Engineer: The target is ferrous iron transport protein A from Alphaproteobacteria, with the sequence: MTMDVSLQDMKPGDSARVVGFAKGERDYRQRLLAMGLTPGAEFSVTRVAPMGDPVEITVRNFTLTLRKAEAAILRAKRT

The starting nanobody, numbered sequentially like the target, is: DVQLQASGGGSVQAGGSLRLSCVASQNISSLDAMGWYRQVPGSQRERVALILDDRTAYAGSVEGRFTISRDNAKNSIYLQMNNLKPEDSAVYYCRAYYWREYWGQGTQVTVSS

Structure prediction before any mutation:
Amino acid sequence: MTMDVSLQDMKPGDSARVVGFAKGERDYRQRLLAMGLTPGAEFSVTRVAPMGDPVEITVRNFTLTLRKAEAAILRAKRT
Amino acid sequence: DVQLQASGGGSVQAGGSLRLSCVASQNISSLDAMGWYRQVPGSQRERVALILDDRTAYAGSVEGRFTISRDNAKNSIYLQMNNLKPEDSAVYYCRAYYWREYWGQGTQVTVSS
């Protein structure tokens, strides 16, 4: 059974699809959208720094780094 | 509305360099992100480079050869393209994101063997 998770709770090797954004800072949502992390976008986690910041993900062969605060609001469903 | 004008395309021999420029109609420090995409006829437009705050990111195929930069005083971003290869030939588009995405007109880059 697949459950929604925060990107913050994911591990390297996990794959997921964006489902939405948690309530919080409007600027973080806009940054995620600006990077192409819209509902329906698929990604995989490639690296998580020891402090949880940054989180590295890959979207269609394009690697992005996310701040901890951005990762905290990204809601996803593991695939 | 954000208006974008891209320039700097042209023809060069393999191994050469070009610098693309993109001027925005509003203060780029207020935009959420900017970047460069490229498209070969018959293919989907692909992301080449992204700049957001103090972060940059690149497609793997151009990393180490291309550099995106920003000049807030000139309301511009640039793409410095070094060690160009024939597979870099494409129409290059400037993109900005501010509530939604905005696109400039393309500038053609042609790299000959």
């Amino acid at each position: 059974m697949t459950m929604d998770v925060s990107l913050q709770d994911m591990k390297p090797g996990d794959s997921a699809r964006v489902v939405g954004f948690a309530k919080g800072e409007r600027d973080y949502r806009q940054r995620l959208l600006a990077m192409g992390l819209t509902p329906g976008a698929e990604f995989s986690v490639t690296r998580v720094a020891p402090m949880g910041d940054p989180v590295e993900i890959t979207v269609r062969n394009f690697t992005l780094t996310l701040r901890k605060a951005e990762a905290a609001i990204l809601r996803a469903k593991r695939t | 509305d954000v208006q974008l004008q891209a320039s700097g395309g042209g023809s060069v021999q393999a191994g050469g360099s070009l610098r693309l420029s993109c001027v925005a109609s509003q203060n780029i420090s207020s935009l959420d992100a900017m970047g460069w995409y490229r498209q070969v006829p018959g293919s989907q437009r692909e992301r080449v480079a992204l700049i957001l705050d103090d972060r940059t990111a690149y497609a793997g195929s151009v990393e180490g050869r291309f550099t995106i930069s920003r000049d807030n005083a000139k309301n511009s971003i640039y793409l410095q393209m070094n060690n160009l290869k024939p597979e870099d030939s494409a129409v290059y588009y400037c993109r900005a994101y501010y509530w939604r995405e905005y696109w400039g007109q393309g500038t053609q880059v042609t790299v000959s063997s």

Analyst: Every structure and outcome here is a prediction, with no measured affinity behind it.

Engineer: How does L52Y, in the binder's CDR2, compare with the starting design?

Analyst: It scores below the start, which remains the incumbent. Leucine rests against the target's helical R31. Tyrosine instead lies on M35 and L64 and hydrogen-bonds to the backbone of T65. The new contacts apparently don't make up for leaving R31 or for accommodating a rigid ring.

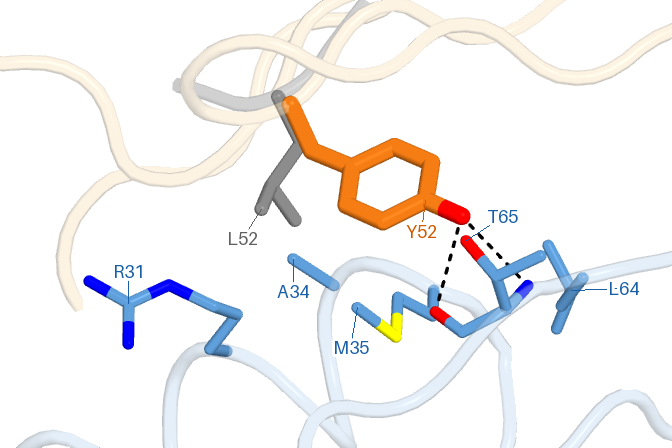
L52Y beside target R31, M35, L64 and T65, with the old side chain gray, the new one orange and the target's residues blue. Each close-up shows one of several predicted models, with close polar atoms joined by dashes; some don't hold up in repeat predictions, and the text doesn't count them.

Engineer: What about L50W, also in CDR2?

Analyst: The modelled interface deteriorates sharply. L50 sits against the target's M35 and F62, a hydrophobic patch between helix and strand. With tryptophan there is no reliable docking arrangement, perhaps because its double ring needs more room than the patch offers.

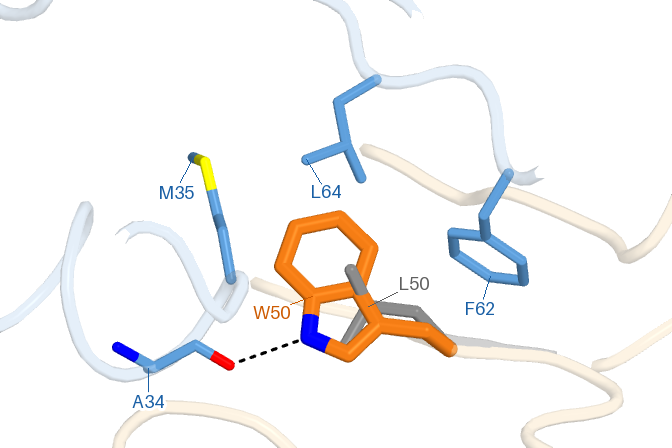
L50W with target A34, M35, F62 and L64.

Engineer: And Y58F, further along CDR2?

Analyst: It scores about level with the incumbent and isn't adopted. Tyrosine only grazes the target's F62, and phenylalanine just brushes N61, F62 and T63, so the hydroxyl seems dispensable. A salt bridge from binder D54 to target R67 also disappears at no evident cost.

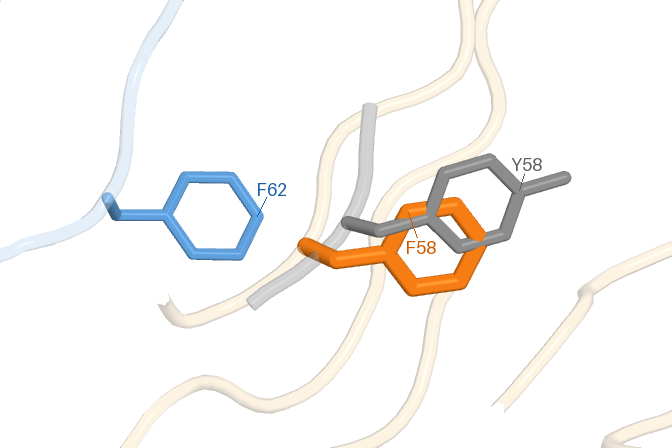
Y58F near target F62.

Engineer: What does A33L do in CDR1?

Analyst: That replacement is expected to hurt badly. The binder's A33 meets the target's helical A34, and with leucine the complex can't be placed with confidence. Two alanines allow a very close approach, so a longer side chain probably holds the surfaces apart.

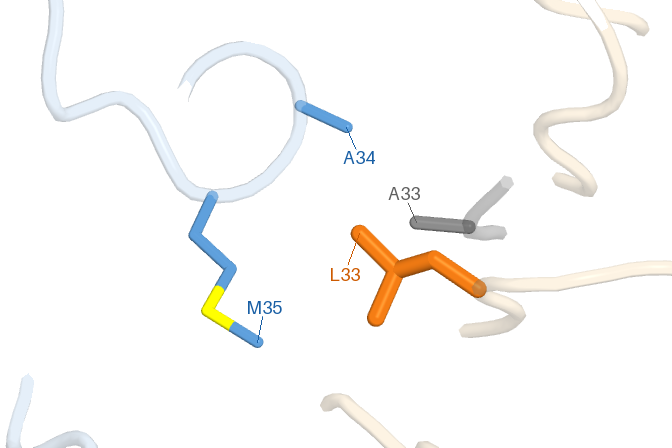
A33L facing target A34 and M35.

Engineer: How does A57M fare in CDR2?

Analyst: It underperforms by a wide margin in silico. A57 lies against the target's F62, whereas the methionine variant has no dependable pose. Methionine generally suits an aromatic partner, so the likelier problem is its length.

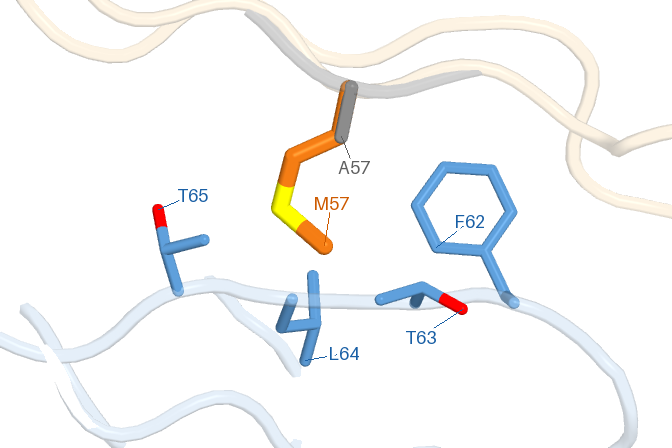
A57M laid onto the earlier design's pose, with target F62, T63, L64 and T65.

Engineer: Suppose the charge is reversed with R55E, in CDR2.

Analyst: The variant is expected to be a much weaker binder. R55 hydrogen-bonds to the backbone of target T65, forms a salt bridge with E70 and lies along R67 despite their shared charge. Glutamate leaves the docking uncertain. It can't donate that hydrogen bond and would repel E70, which plausibly outweighs any attraction to R67.

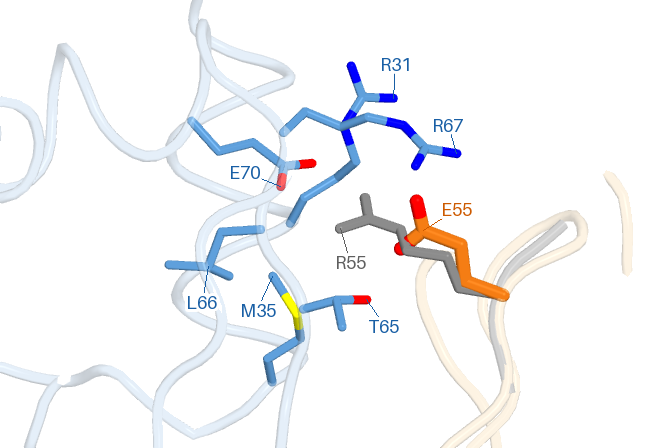
R55E superposed on the earlier design's pose, with target R31, T65, R67 and E70.

Engineer: What happens with Y58E in CDR2 and W99G in CDR3 together?

Analyst: The modelled interface improves greatly, and this becomes the incumbent, so both replacements carry forward. Position 58 still only skims the target's F62. W99 lay against target R26 and Q30, while glycine hardly reaches Q30. Binder D54 loses its salt bridge to R67, and binder D53 now pairs with R67 as well as R31, though it comes near the like-charged E70.

The contacts don't explain the gain. Removing a bulky ring might let the rest of the binder settle better, but neither replacement can be credited alone.

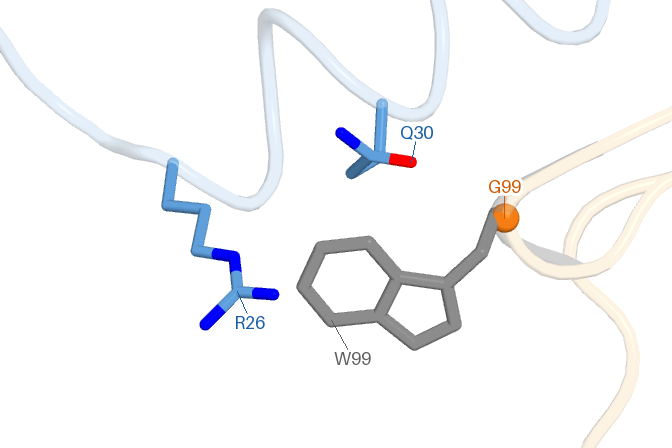
W99G with target R26 and Q30.

Engineer: On that incumbent, what about L52F with D53Q, both in CDR2?

Analyst: The pair scores far below it. L52 now touches target R31 and M35, and phenylalanine keeps only M35. Neutral glutamine gives up D53's salt bridges and finds no stable partner. Binder D54 picks up R31, but L50 slips off M35. The cost can't be divided between the two replacements, though a ring at 52 was also unfavorable by itself.

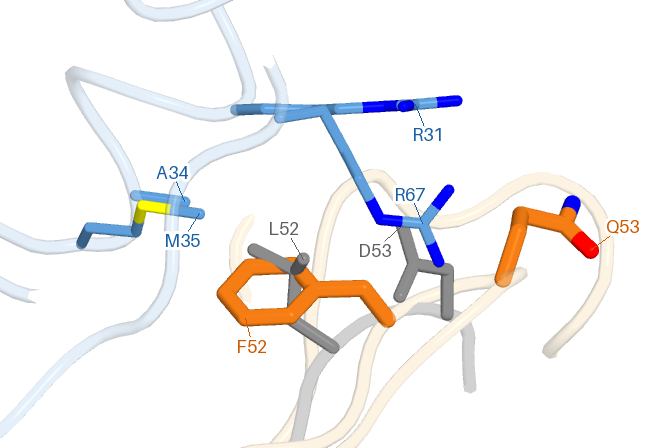
L52F and D53Q with target R31, A34, M35 and R67.

Engineer: What is the prediction for L50K?

Analyst: It is expected to hurt severely. Leucine's contacts with target M35 and F62 give way to a complex with no trustworthy pose. Burying a charge against those hydrophobic side chains would mean stripping away its water, which is probably too costly.

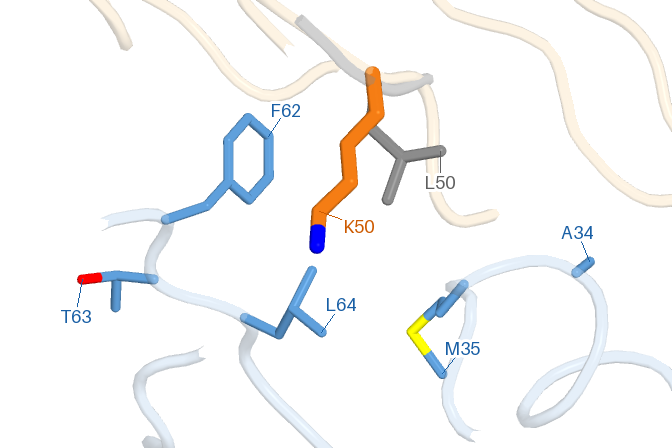
L50K laid onto the earlier design's pose, with target A34, M35, F62 and L64.

Engineer: And Y97L, in CDR3?

Analyst: It falls far short of the incumbent in silico. Tyrosine covers L33 and A34 on the target's helix, while leucine reaches only A34. The hydrogen bond from binder R95 to the A34 backbone goes too. The ring may both span the helix surface and help hold R95 in place.

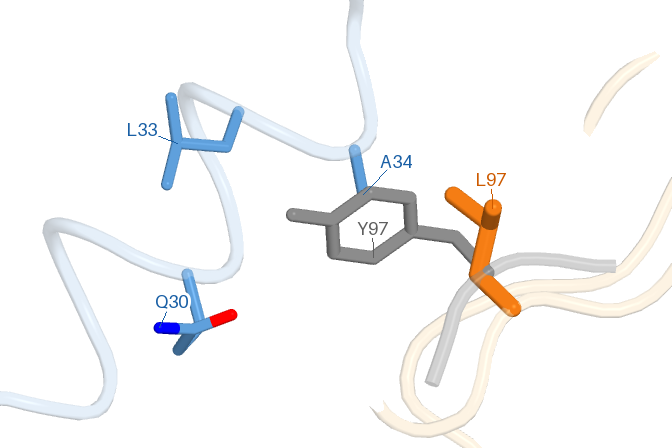
Y97L beside target Q30, L33 and A34.

Engineer: How do D32R in CDR1 and A59S in CDR2 do together?

Analyst: The modelled interface deteriorates substantially. D32 has only glancing contact with target Q30 and A34. Arginine gains a salt bridge to D27 but comes close to the positive R31. Serine keeps alanine's contact with F62.

Elsewhere, binder D53 loses its bridge to R31 and moves away from E70, while binder D54 regains R67. Repulsion near R31 could be responsible, but so could a polar hydroxyl against F62.

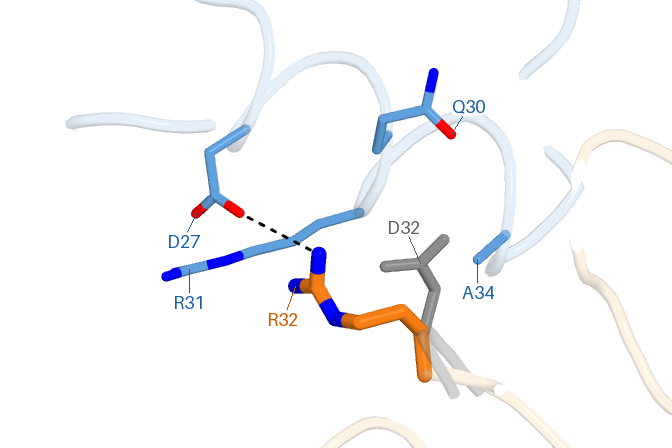
D32R with target D27, Q30, R31 and A34.

Engineer: What does Y97D give?

Analyst: An expected weaker binder than the incumbent. Like leucine, aspartate keeps target A34 but loses L33, and R95's backbone hydrogen bond again disappears. That supports a need for tyrosine's reach. Binder D54 recovers its salt bridge with R67, although the contacts don't settle why aspartate costs less than leucine.

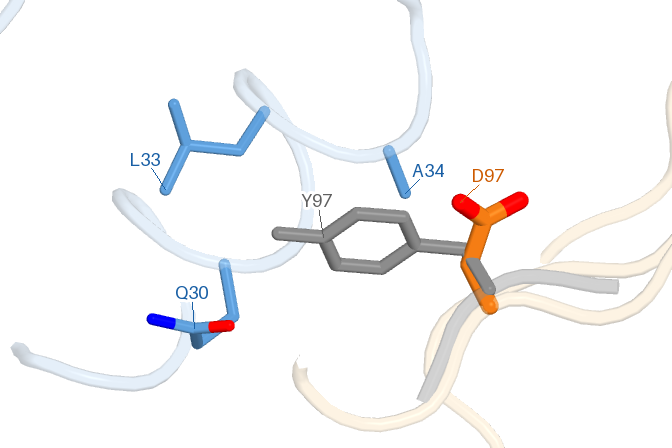
Y97D beside target Q30, L33 and A34.

Engineer: What about reversing the charge in CDR2 with E58R?

Analyst: The modelled interface is essentially unchanged, and the incumbent keeps E58. Both side chains make only marginal contact with the target's F62. With opposite charges faring alike, this looks like a tolerant position at the rim.

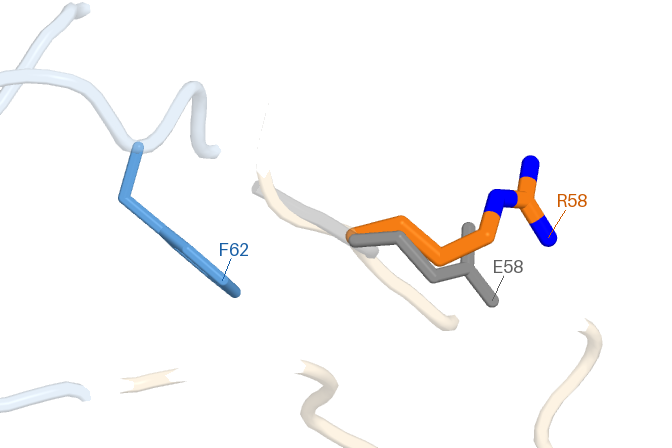
E58R near target F62.

Engineer: And if D53G in CDR2 is combined with Y97L in CDR3?

Analyst: The variant scores well below the incumbent, by a large margin. It gives up D53, with its bridges to target R31 and R67, and the tyrosine over L33 and A34, and no convincing pose emerges. Y97L was already very costly alone, so this says little about glycine at 53.

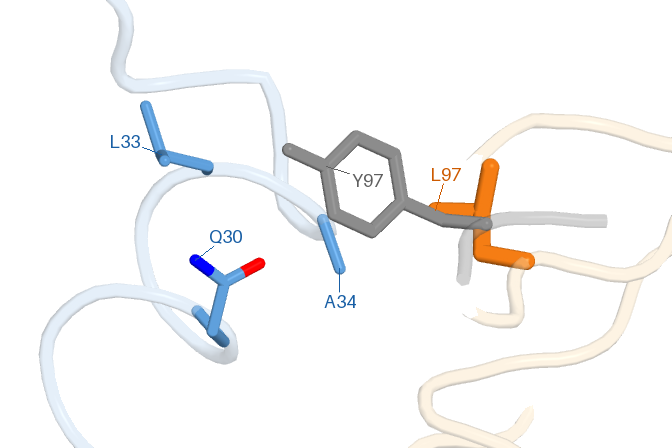
Y97L with target Q30, L33 and A34.

Engineer: How does L50F compare?

Analyst: It underperforms in silico. Phenylalanine keeps leucine's contacts with target M35 and F62 and adds L64, while binder D53 is no longer near the like-charged E70. Both look helpful, so the contacts don't account for the result. The patch may simply fit leucine's shape better, with phenylalanine less disruptive than the larger tryptophan or charged lysine.

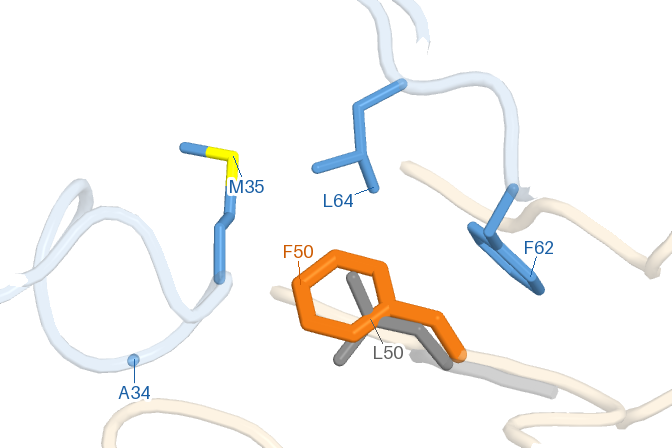
L50F against target A34, M35, F62 and L64.

Engineer: What about L52Q together with R55H, both in CDR2?

Analyst: Together they are expected to hurt a great deal, and the docking becomes unreliable. Glutamine puts a polar amide where leucine touched target R31 and M35. Histidine is shorter than arginine and mostly neutral, so it is unlikely to link the T65 backbone and E70 as R55 does. Either could be enough to unsettle the complex.

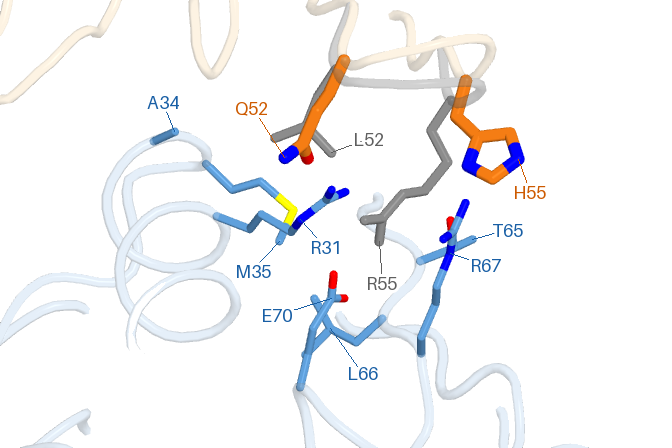
R55H and L52Q laid onto the earlier design's pose, with target R31, M35, T65, R67 and E70.

Engineer: What does D53E do in CDR2?

Analyst: It outperforms the incumbent in silico and takes its place, keeping E58 and G99. Aspartate formed salt bridges with target R31 and R67 but sat near the negative E70. Glutamate, one carbon longer, makes no lasting contact with the target. Relief from E70 may contribute, though other variants lost that repulsion without benefit, so the reason is uncertain. Those salt bridges appear not to be essential.

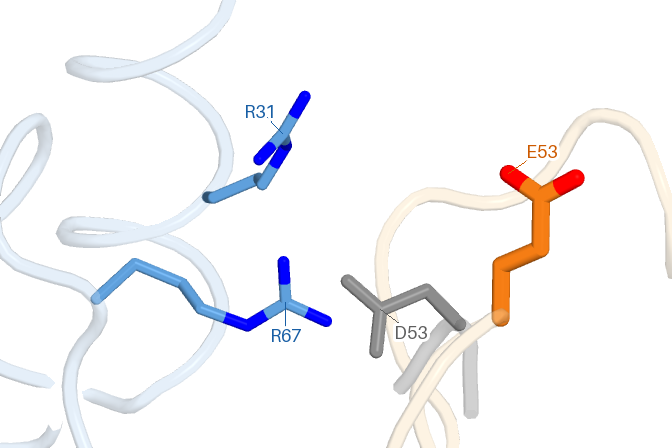
D53E with target R31 and R67.

Engineer: From there, how do L50V in CDR2 and R95I in CDR3 fare?

Analyst: That variant is expected to be a far weaker binder. The shorter valine keeps target F62 but loses M35. Isoleucine can't make R95's hydrogen bond to the A34 backbone and has no consistent partner. Binder A33 also leaves target A34, and Y97 leaves L33.

Binder D32 gains contact with Q30, and binder G60 makes a backbone hydrogen bond with N61, seemingly too little to offset the loosened hold on the helix. The two replacements' effects can't be separated.

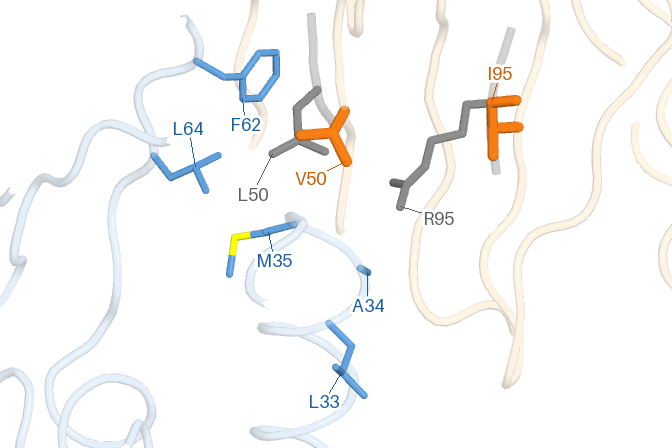
L50V and R95I with target L33, A34, M35, F62 and L64.

Engineer: And L52V, in CDR2?

Analyst: It scores far below the incumbent. Leucine here touches only the target's M35. Valine touches both M35 and R31, and binder E53 now rests on R31 and forms a salt bridge with it. The added contacts leave the drop unexplained. Valine branches close to the backbone and might distort the loop, and the larger tyrosine also fell short, which suggests a close fit for leucine.

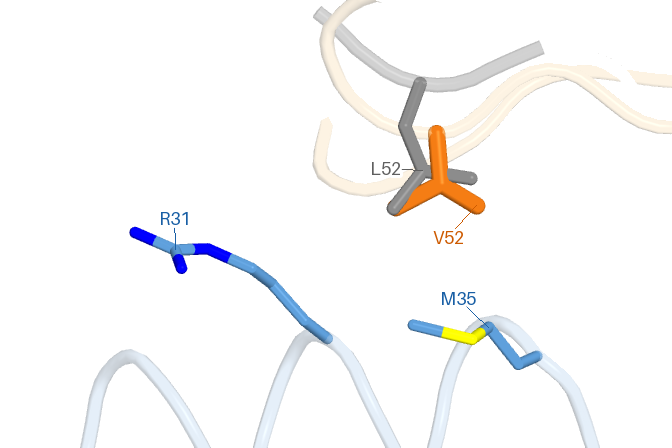
L52V beside target R31 and M35.

Engineer: Which design comes out best overall?

Analyst: The one carrying D53E, Y58E and W99G. It scores far above the start, and its interface is predicted with confidence. Its sequence is: DVQLQASGGGSVQAGGSLRLSCVASQNISSLDAMGWYRQVPGSQRERVALILEDRTAEAGSVEGRFTISRDNAKNSIYLQMNNLKPEDSAVYYCRAYYGREYWGQGTQVTVSS

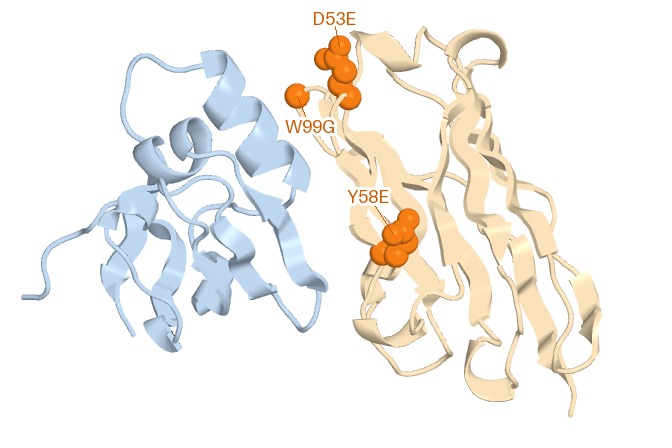
The final complex, with the target pale blue, the binder pale orange and the side chains that differ from the start as orange spheres.

Engineer: What does this target want from a binder?

Analyst: The predictions favor a snug, mostly hydrophobic fit over the target's L33, A34, M35 and F62. On the binder, that means leucines at 50 and 52 against M35, with L50 also reaching F62. It means small side chains at 33 and 57, facing A34 and F62 respectively, and tyrosine at 97 to span L33 and A34. A59 also lies on F62, though it is never varied alone.

Binder arginines supply the polar anchors. R55 links the T65 backbone with E70, R95 bonds to the A34 backbone, and the framework's R47, which is never varied, bonds to the M35 backbone and leans on F62. Around that core, the predictions favor glutamate over aspartate at 53, accept either charge at 58, and favor G99 at least in combination with E58.

They argue against extra bulk at 33 and 57, rings at 50 or 52, lysine at 50, valine at 52, reversing the charge at 55, and shortening the side chain at 97. Extra contacts or salt bridges are no guarantee of stronger predicted binding here, and preserving the fit of the core appears to matter more.